The target was a bacterial transcriptional regulator of the Rrf2 family, and the binder was a nanobody. The site combined helices, bearing both hydrophobic and charged side chains, with neighboring loops.

Target sequence: MLSITSQYALRALSHLARQTEGAVLGRDLAESVEIPANYLSKVLLVLRNAGLVDTTRGSGGGYRLRRPADEIRLIDVVELFEEISPGPHASLFEY

Starting nanobody: DVQLVESGGGLVQAGGSLRLSCAASGFSIELNYMYWGRQAPGKGREWVSGIRPLSDKTAYASSVKGRFTISRDNAKNTLYLQMNNLKPEDTALYYCVKRSVTFDPSSHRLRYYYYWGQGTQVTVSS

The two are predicted to dock like this:
Amino acid sequence: MLSITSQYALRALSHLARQTEGAVLGRDLAESVEIPANYLSKVLLVLRNAGLVDTTRGSGGGYRLRRPADEIRLIDVVELFEEISPGPHASLFEY
Amino acid sequence: DVQLVESGGGLVQAGGSLRLSCAASGFSIELNYMYWGRQAPGKGREWVSGIRPLSDKTAYASSVKGRFTISRDNAKNTLYLQMNNLKPEDTALYYCVKRSVTFDPSSHRLRYYYYWGQGTQVTVSS
């Protein structure tokens, strides 16, 4: 079962994927997807740091997908928010 | 630039307690997976505890569960490890660890890698 954070991330990404022109303002995105604005901004920063979402600079900041929607794998979004245990992947404990 | 600076290690008798701190800079600990790892003399590195971004969800290695507690203070951008009921087997160099992520456009997959601090020594005598 997906956490609420993963559901919020997928909801935001789906909305951005349907936008054909320009960036979406954070407050407009939060309203459209019915996610608390402050929490959504933090989720979007995690997605930006992962290279999935881009932001415009300045006071009116907006969001858009950084990758075509078909290049964003569902499993990557889920793993970005769900995994705590390092699992068997050796890179967790490498430089 | 990412920096992780651990402190709070020292020499303690078995059964004692210590609290480790990790001052982070160059990124927000709230937005990243953070961990404590350790390396005992002559052994490989092992994970000790981790905390999920944006929540208080935590996990522990079975060897420390019930004795160690990971926490963070987002305002100070600082990660903590409270270690209680310490045992000689807990003797190790303890590291603060940040999970980092990049998008690999050739595979269309996220890739994870880990930044390690310099470590703080914990020595537990019998």
């Amino acid at each position: 079962m997906l956490s609420i954070t993963s559901q919020y991330a997928l909801r935001a990404l789906s909305h951005l994927a349907r936008q054909t022109e320009g960036a979406v303002l954070g407050r407009d995105l939060a309203e459209s997807v019915e996610i608390p604005a402050n929490y959504l901004s933090k989720v979007l920063l995690v997605l930006r740091n992962a290279g999935l979402v881009d932001t415009t600079r300045g006071s009116g900041g907006g969001y858009r997908l950084r990758r075509p929607a078909d290049e964003i794998r569902l499993i990557d979004v889920v793993e970005l928010f769900e995994e705590i245990s390092p699992g068997p992947h050796a890179s967790l404990f490498e430089y | 630039d990412v920096q992780l600076v651990e402190s709070g290690g020292g020499l303690v008798q078995a059964g004692g307690s210590l609290r480790l701190s990790c001052a982070a800079s160059g990124f927000s600990i709230e937005l990243n997976y953070m961990y404590w790892g350790r390396q005992a003399p002559g052994k490989g590195r092992e994970w000790v505890s981790g905390i999920r971004p944006l929540s208080d969800k935590t996990a522990y290695a079975s060897s420390v569960k019930g004795r160690f507690t990971i926490s963070r203070d987002n305002a100070k951008n600082t990660l903590y490890l409270q270690m209680n009921n310490l045992k000689p087997e807990d003797t190790a160099l303890y590291y603060c660890v940040k999970r980092s992520v990049t998008f690999d456009p050739s595979s269309h997959r996220l890739r994870y890698y880990y930044y390690w601090g310099q470590g703080t020594q914990v020595t537990v005598s019998s």

Numbering runs sequentially along each chain, without an antibody scheme. Initially, the nanobody's Leu31 and Leu54 lay against the target helix carrying Lys42 and Val46, while Val101 and Leu110 covered a patch around target Ala50. Computation, not measurement, supplied every structure and decided whether a change strengthened, weakened or maintained binding. Each candidate was made from and compared with the best design so far, the parent.

F103Y/Y112F, both in CDR3, was favored by the calculation. Tyr103 kept the ring's contacts with target Leu52 and Arg67 and added a hydrogen bond to the target's Glu71 backbone. Where Tyr112 had only grazed the surface, the less polar Phe112 settled against target Glu79 and Leu80. Either change may have helped, and the pose also shifted. This candidate became the parent.

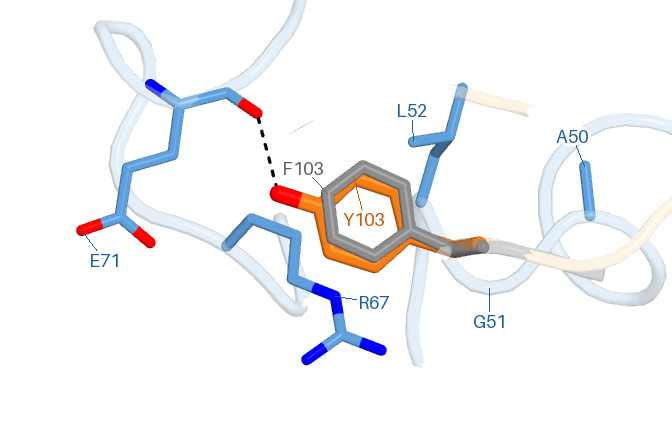
F103Y near target Leu52, Arg67 and Glu71, with the old side chain gray, the new one orange and target residues blue. These views use one predicted model apiece and draw its polar contacts as dashes; the text counts only contacts that most of the models share.

With A59W/H108E/R109D, computed binding went down sharply. Arg109 had formed a salt bridge with target Asp76. Asp109 paired with target Arg73 instead, but the new carboxylates sat near the target's Glu71 and Asp76, suggesting repulsion. In CDR2, bulky Trp59 met target Ile84 through Pro86, whereas alanine had contacted Leu92 and Phe93.

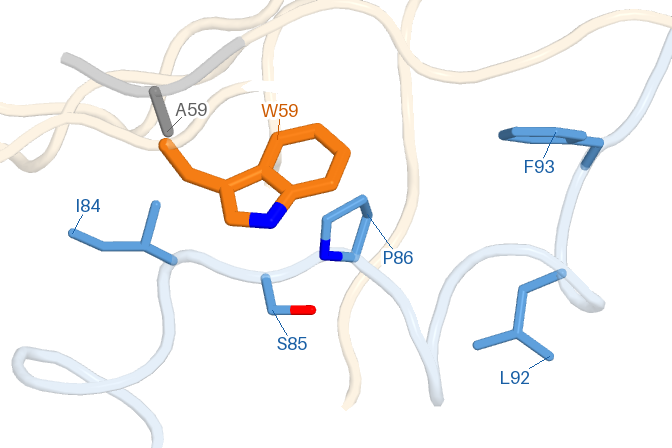
A59W with target Ile84, Pro86, Leu92 and Phe93.

V101I/H108Y was far inferior by the score. Ile101 still touched target Ala50 and Leu80, and Tyr108 still lay against target Glu71. Both side chains grew, but the contacts did not explain the loss.

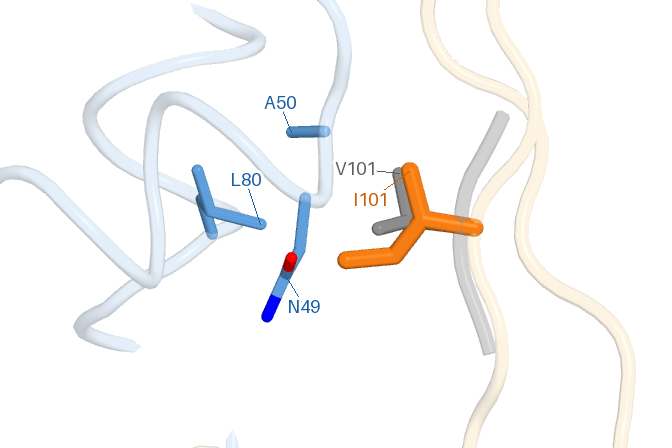
V101I beside target Ala50 and Leu80.

L31I/F112L was predicted to be strongly deleterious. In CDR1, Ile31 kept target Leu45 and Val46 but lost Lys42, while Leu112 gave up the ring's contacts with target Glu79 and Leu80. All these side chains were hydrophobic, so shape and reach probably mattered.

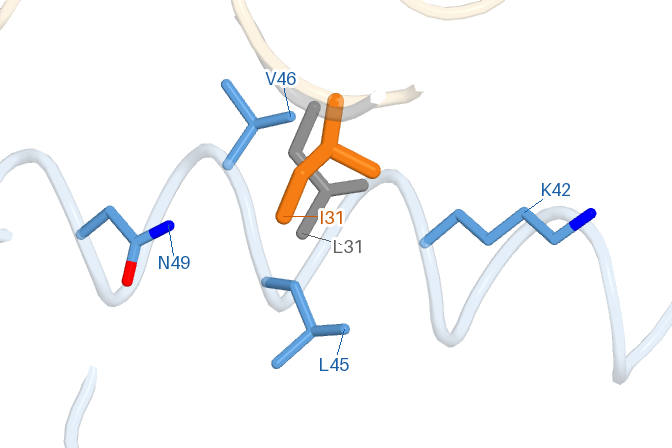
L31I near target Lys42, Leu45 and Val46.

Computed binding went up with Y33F/R52K/P105Q. Phe33 in CDR1 lost tyrosine's hydrogen bonds to the target backbone yet stayed against target Phe81, Glu82, Glu83 and Phe93. Lys52 in CDR2 retained arginine's contact with target Phe93, adding a salt bridge to Glu82 and a hydrogen bond to Tyr95. Gln105 merely brushed target Arg67. The lysine's polar contacts offered a plausible explanation, though no change was isolated. All three were carried into the new parent.

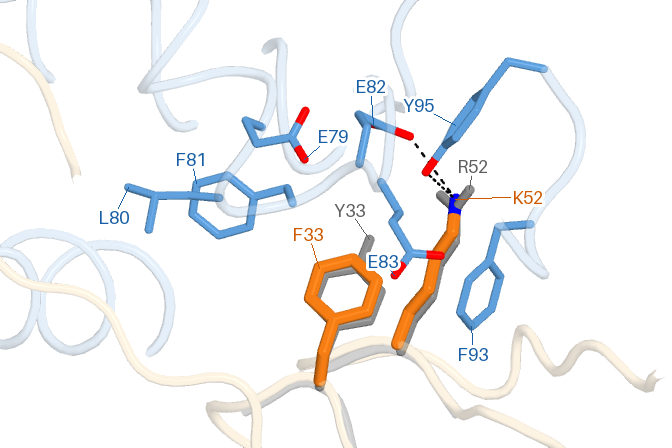
Y33F and R52K among target Phe81, Glu82, Phe93 and Tyr95.

The calculation heavily disfavored L31K/F33Y/Y103W. No reliable pose emerged, leaving the new contacts unknown. A charge where Leu31 had met target Leu45 and Val46 may have been costly, as may a larger ring at nanobody position 103.

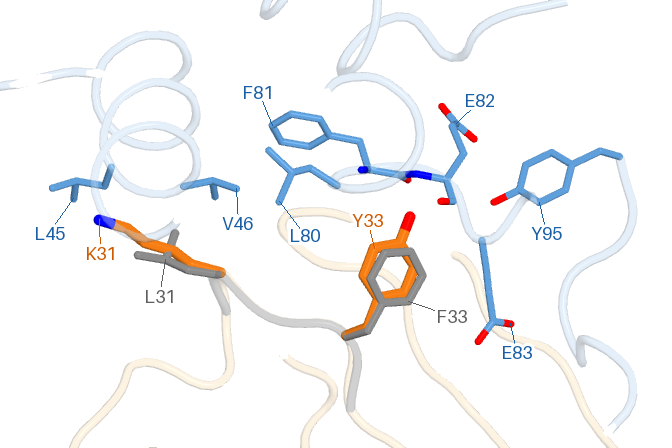
F33Y and L31K, overlaid on the parent's pose, near target Leu45, Val46 and Phe81.

I51S/V101A/L110R lowered computed binding greatly. Arg110 gained a salt bridge to target Glu79 but surrendered leucine's contacts with target Ala50 and Leu52 and its backbone hydrogen bond to Asp76. Ala101 scarcely reached valine's former partners, and nanobody position 51 remained peripheral. The new charge pair apparently could not repay the lost hydrophobic packing.

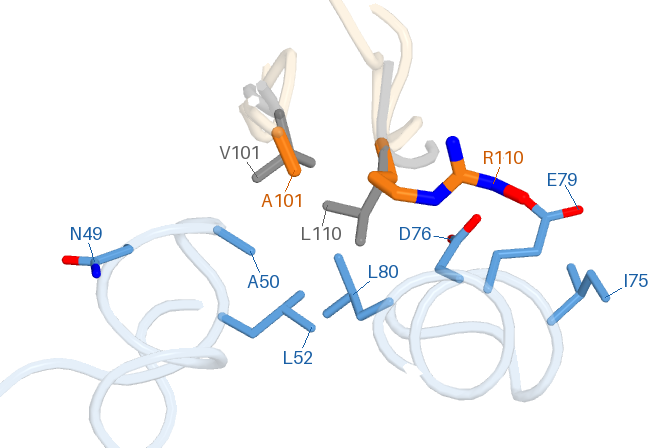
L110R and V101A around target Ala50, Leu52, Glu79 and Leu80.

I51V/L54M was predicted to be roughly neutral, and the parent stayed. In CDR2, Met54 kept leucine's packing against target Tyr39, Lys42 and Val43 and reached Thr5, but lost a backbone hydrogen bond to Tyr39. Val51, like isoleucine, only skimmed target Phe93.

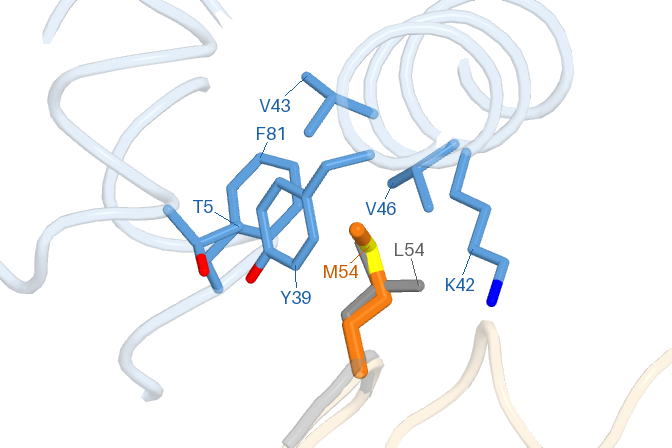
L54M beside target Thr5, Tyr39, Lys42 and Val43.

F33W/G50L left computed binding about level and was not retained. Trp33 exchanged contact with target Phe93 for a hydrogen bond to the target's Leu80 backbone, while Leu50 hardly touched the target. Lys52 lost its salt bridge to target Glu82, suggesting that this interaction was replaceable.

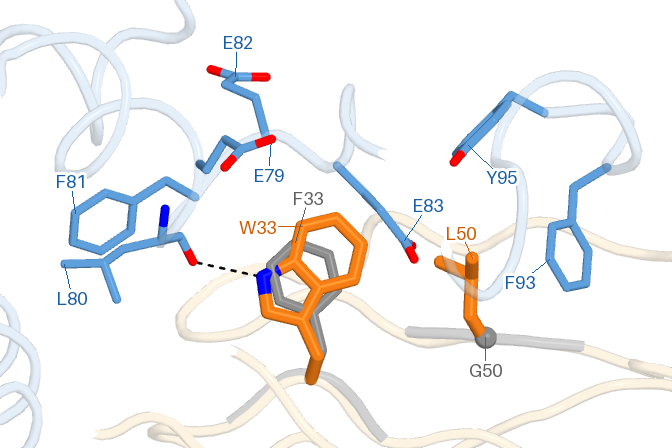
F33W and G50L near target Leu80, Glu82, Glu83 and Phe93.

K52R/L54N was strongly disfavored by the calculation, and its pose was too uncertain to interpret. Earlier parents had accommodated Arg52, so suspicion fell on polar Asn54, which replaced a leucine resting against target Tyr39 and Val43.

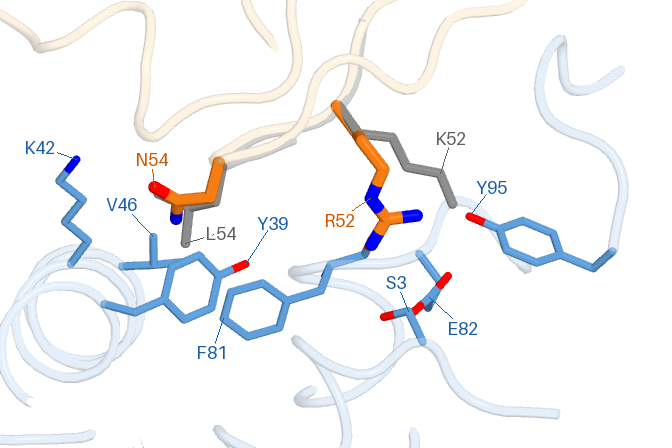
L54N and K52R, overlaid on the parent's pose, near target Tyr39, Lys42 and Glu82.

G50F/V101G/Q105N was inferior by the score. Phe50 reached target Glu83, and Asn105 hydrogen-bonded to target Arg67, but glycine had no side chain to replace Val101 against target Ala50 and Leu80. That loss, perhaps with a looser CDR3, may have outweighed the additions.

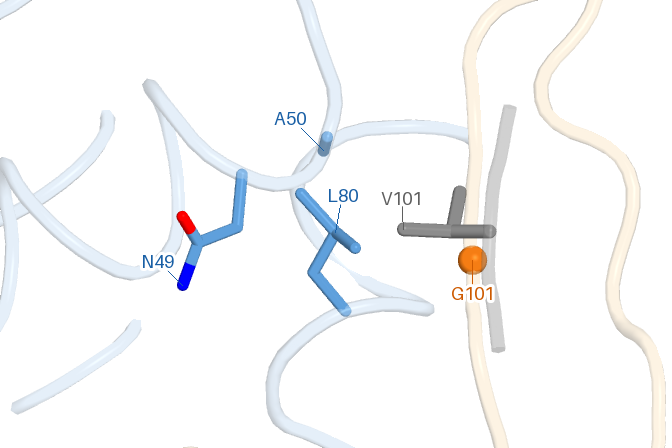
V101G next to target Asn49, Ala50 and Leu80.

For T58S/A59S/L110D, computed binding fell steeply. Asp110 formed a salt bridge with target Arg67, but abandoned leucine's hydrophobic patch and sat near the target's like-charged Asp76, a likely penalty. Ser59 traded packing against target Leu92 and Phe93 for a hydrogen bond to Glu83. Nanobody position 58 made little contact either way.

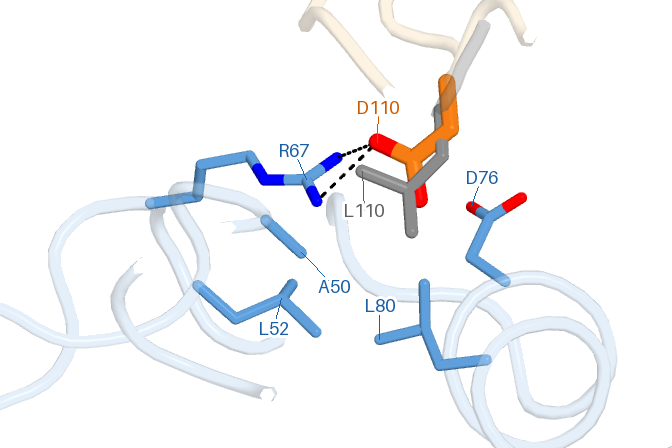
L110D among target Leu52, Arg67, Asp76 and Leu80.

A59G/R99Q was predicted to be deleterious. Arg99 in CDR3 had formed a salt bridge with target Glu79 and hydrogen bonds to the backbone of Glu79 and Leu80; the shorter, uncharged glutamine held no lasting contact. Gly59 lost target Leu92 and Phe93 as the pose moved. Either loss could have contributed.

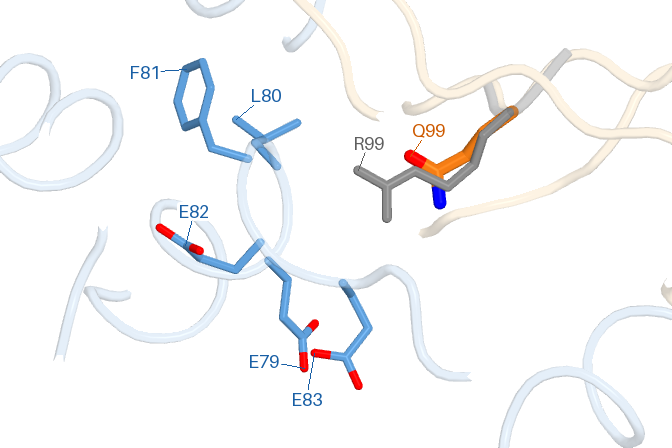
R99Q near target Glu79 and Leu80.

L54F/Y103F/F112Y was about equal by the score, so the parent remained. Phe54 spread farther than leucine, adding target Thr5, Val46 and Phe81. Phe103 lost the hydrogen bond to target Glu71, and Tyr112 swapped packing against target Glu79 for a hydrogen bond to the Leu80 backbone. The ring at position 54 may have offset reversing the earlier CDR3 pair.

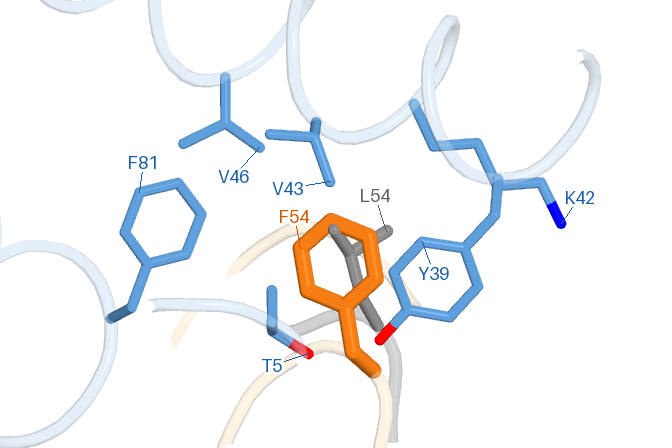
L54F with target Thr5, Tyr39, Val46 and Phe81.

The calculation strongly disfavored Y35Q/A59M/L110F. Gln35 in CDR1 lost tyrosine's hydrogen bond and packing with target Glu83, and Met59 met that glutamate instead of target Leu92 and Phe93. Phe110 kept leucine's neighbors but not its backbone hydrogen bond to target Asp76. With the pose shifting too, no single cause stood out.

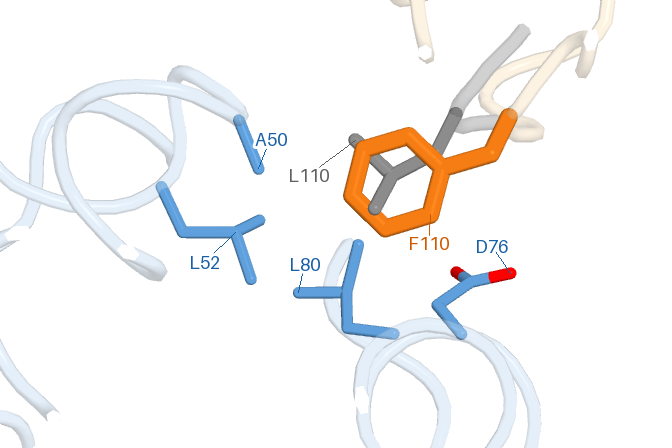
L110F beside target Ala50, Leu52, Asp76 and Leu80.

L31F/R109F/Y114T sent computed binding far down. Phe31 preserved leucine's helix contacts, and Thr114 lost only a glancing touch on target Glu83. Phe109 stayed against target Arg73 but could not reproduce arginine's salt bridge to target Asp76, perhaps the main cost.

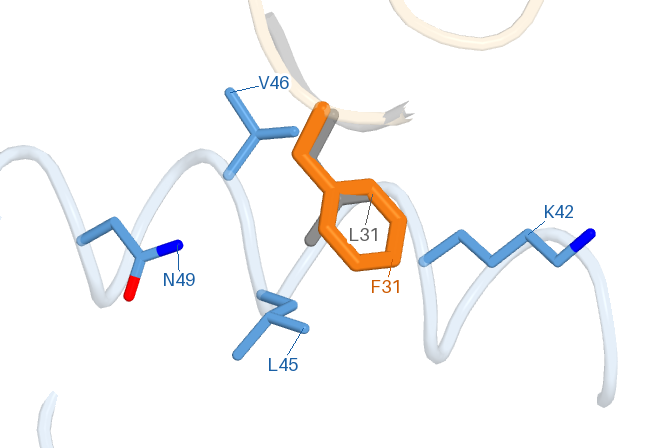
L31F near target Lys42, Leu45 and Val46.

The best design overall carried Y33F/R52K/F103Y/P105Q/Y112F. It was far superior to the start by the score, with a confidently predicted interface.

Final nanobody: DVQLVESGGGLVQAGGSLRLSCAASGFSIELNFMYWGRQAPGKGREWVSGIKPLSDKTAYASSVKGRFTISRDNAKNTLYLQMNNLKPEDTALYYCVKRSVTYDQSSHRLRFYYYWGQGTQVTVSS

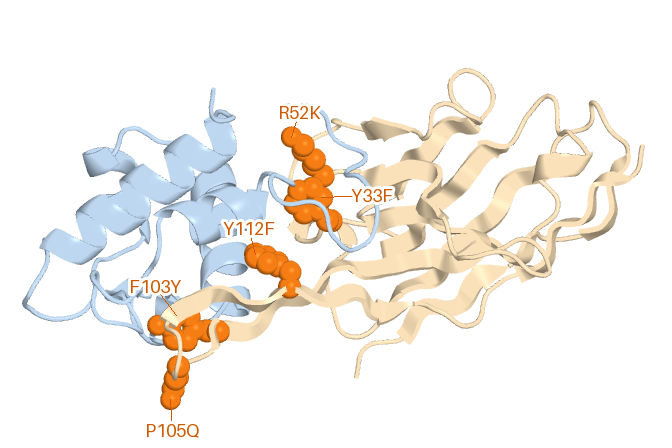
The whole final complex, with the target pale blue, the nanobody pale orange and side chains differing from the start as orange spheres.

The predictions favored closely fitted aliphatic side chains, Val101 and Leu110, over the target's Ala50, Leu52 and Leu80 patch, with Tyr103 and Phe112 alongside. Against the target's Lys42 helix they favored Leu31 and a hydrophobic residue at nanobody position 54, where leucine, methionine and phenylalanine all appeared acceptable. The target's acidic Asp76, Glu79 and Glu82 were matched by the nanobody's Arg109, Arg99 and Lys52, respectively. An aromatic ring at nanobody position 33, Tyr35 against target Glu83 and a small Ala59 completed the preferred surface.

Because changes came in groups, these individual preferences remained inferences. Taken together, the predictions argued against acidic residues at nanobody positions 108 to 110, charged or polar replacements for the interface leucines, resizing Val101, and removing either Arg99 or Arg109.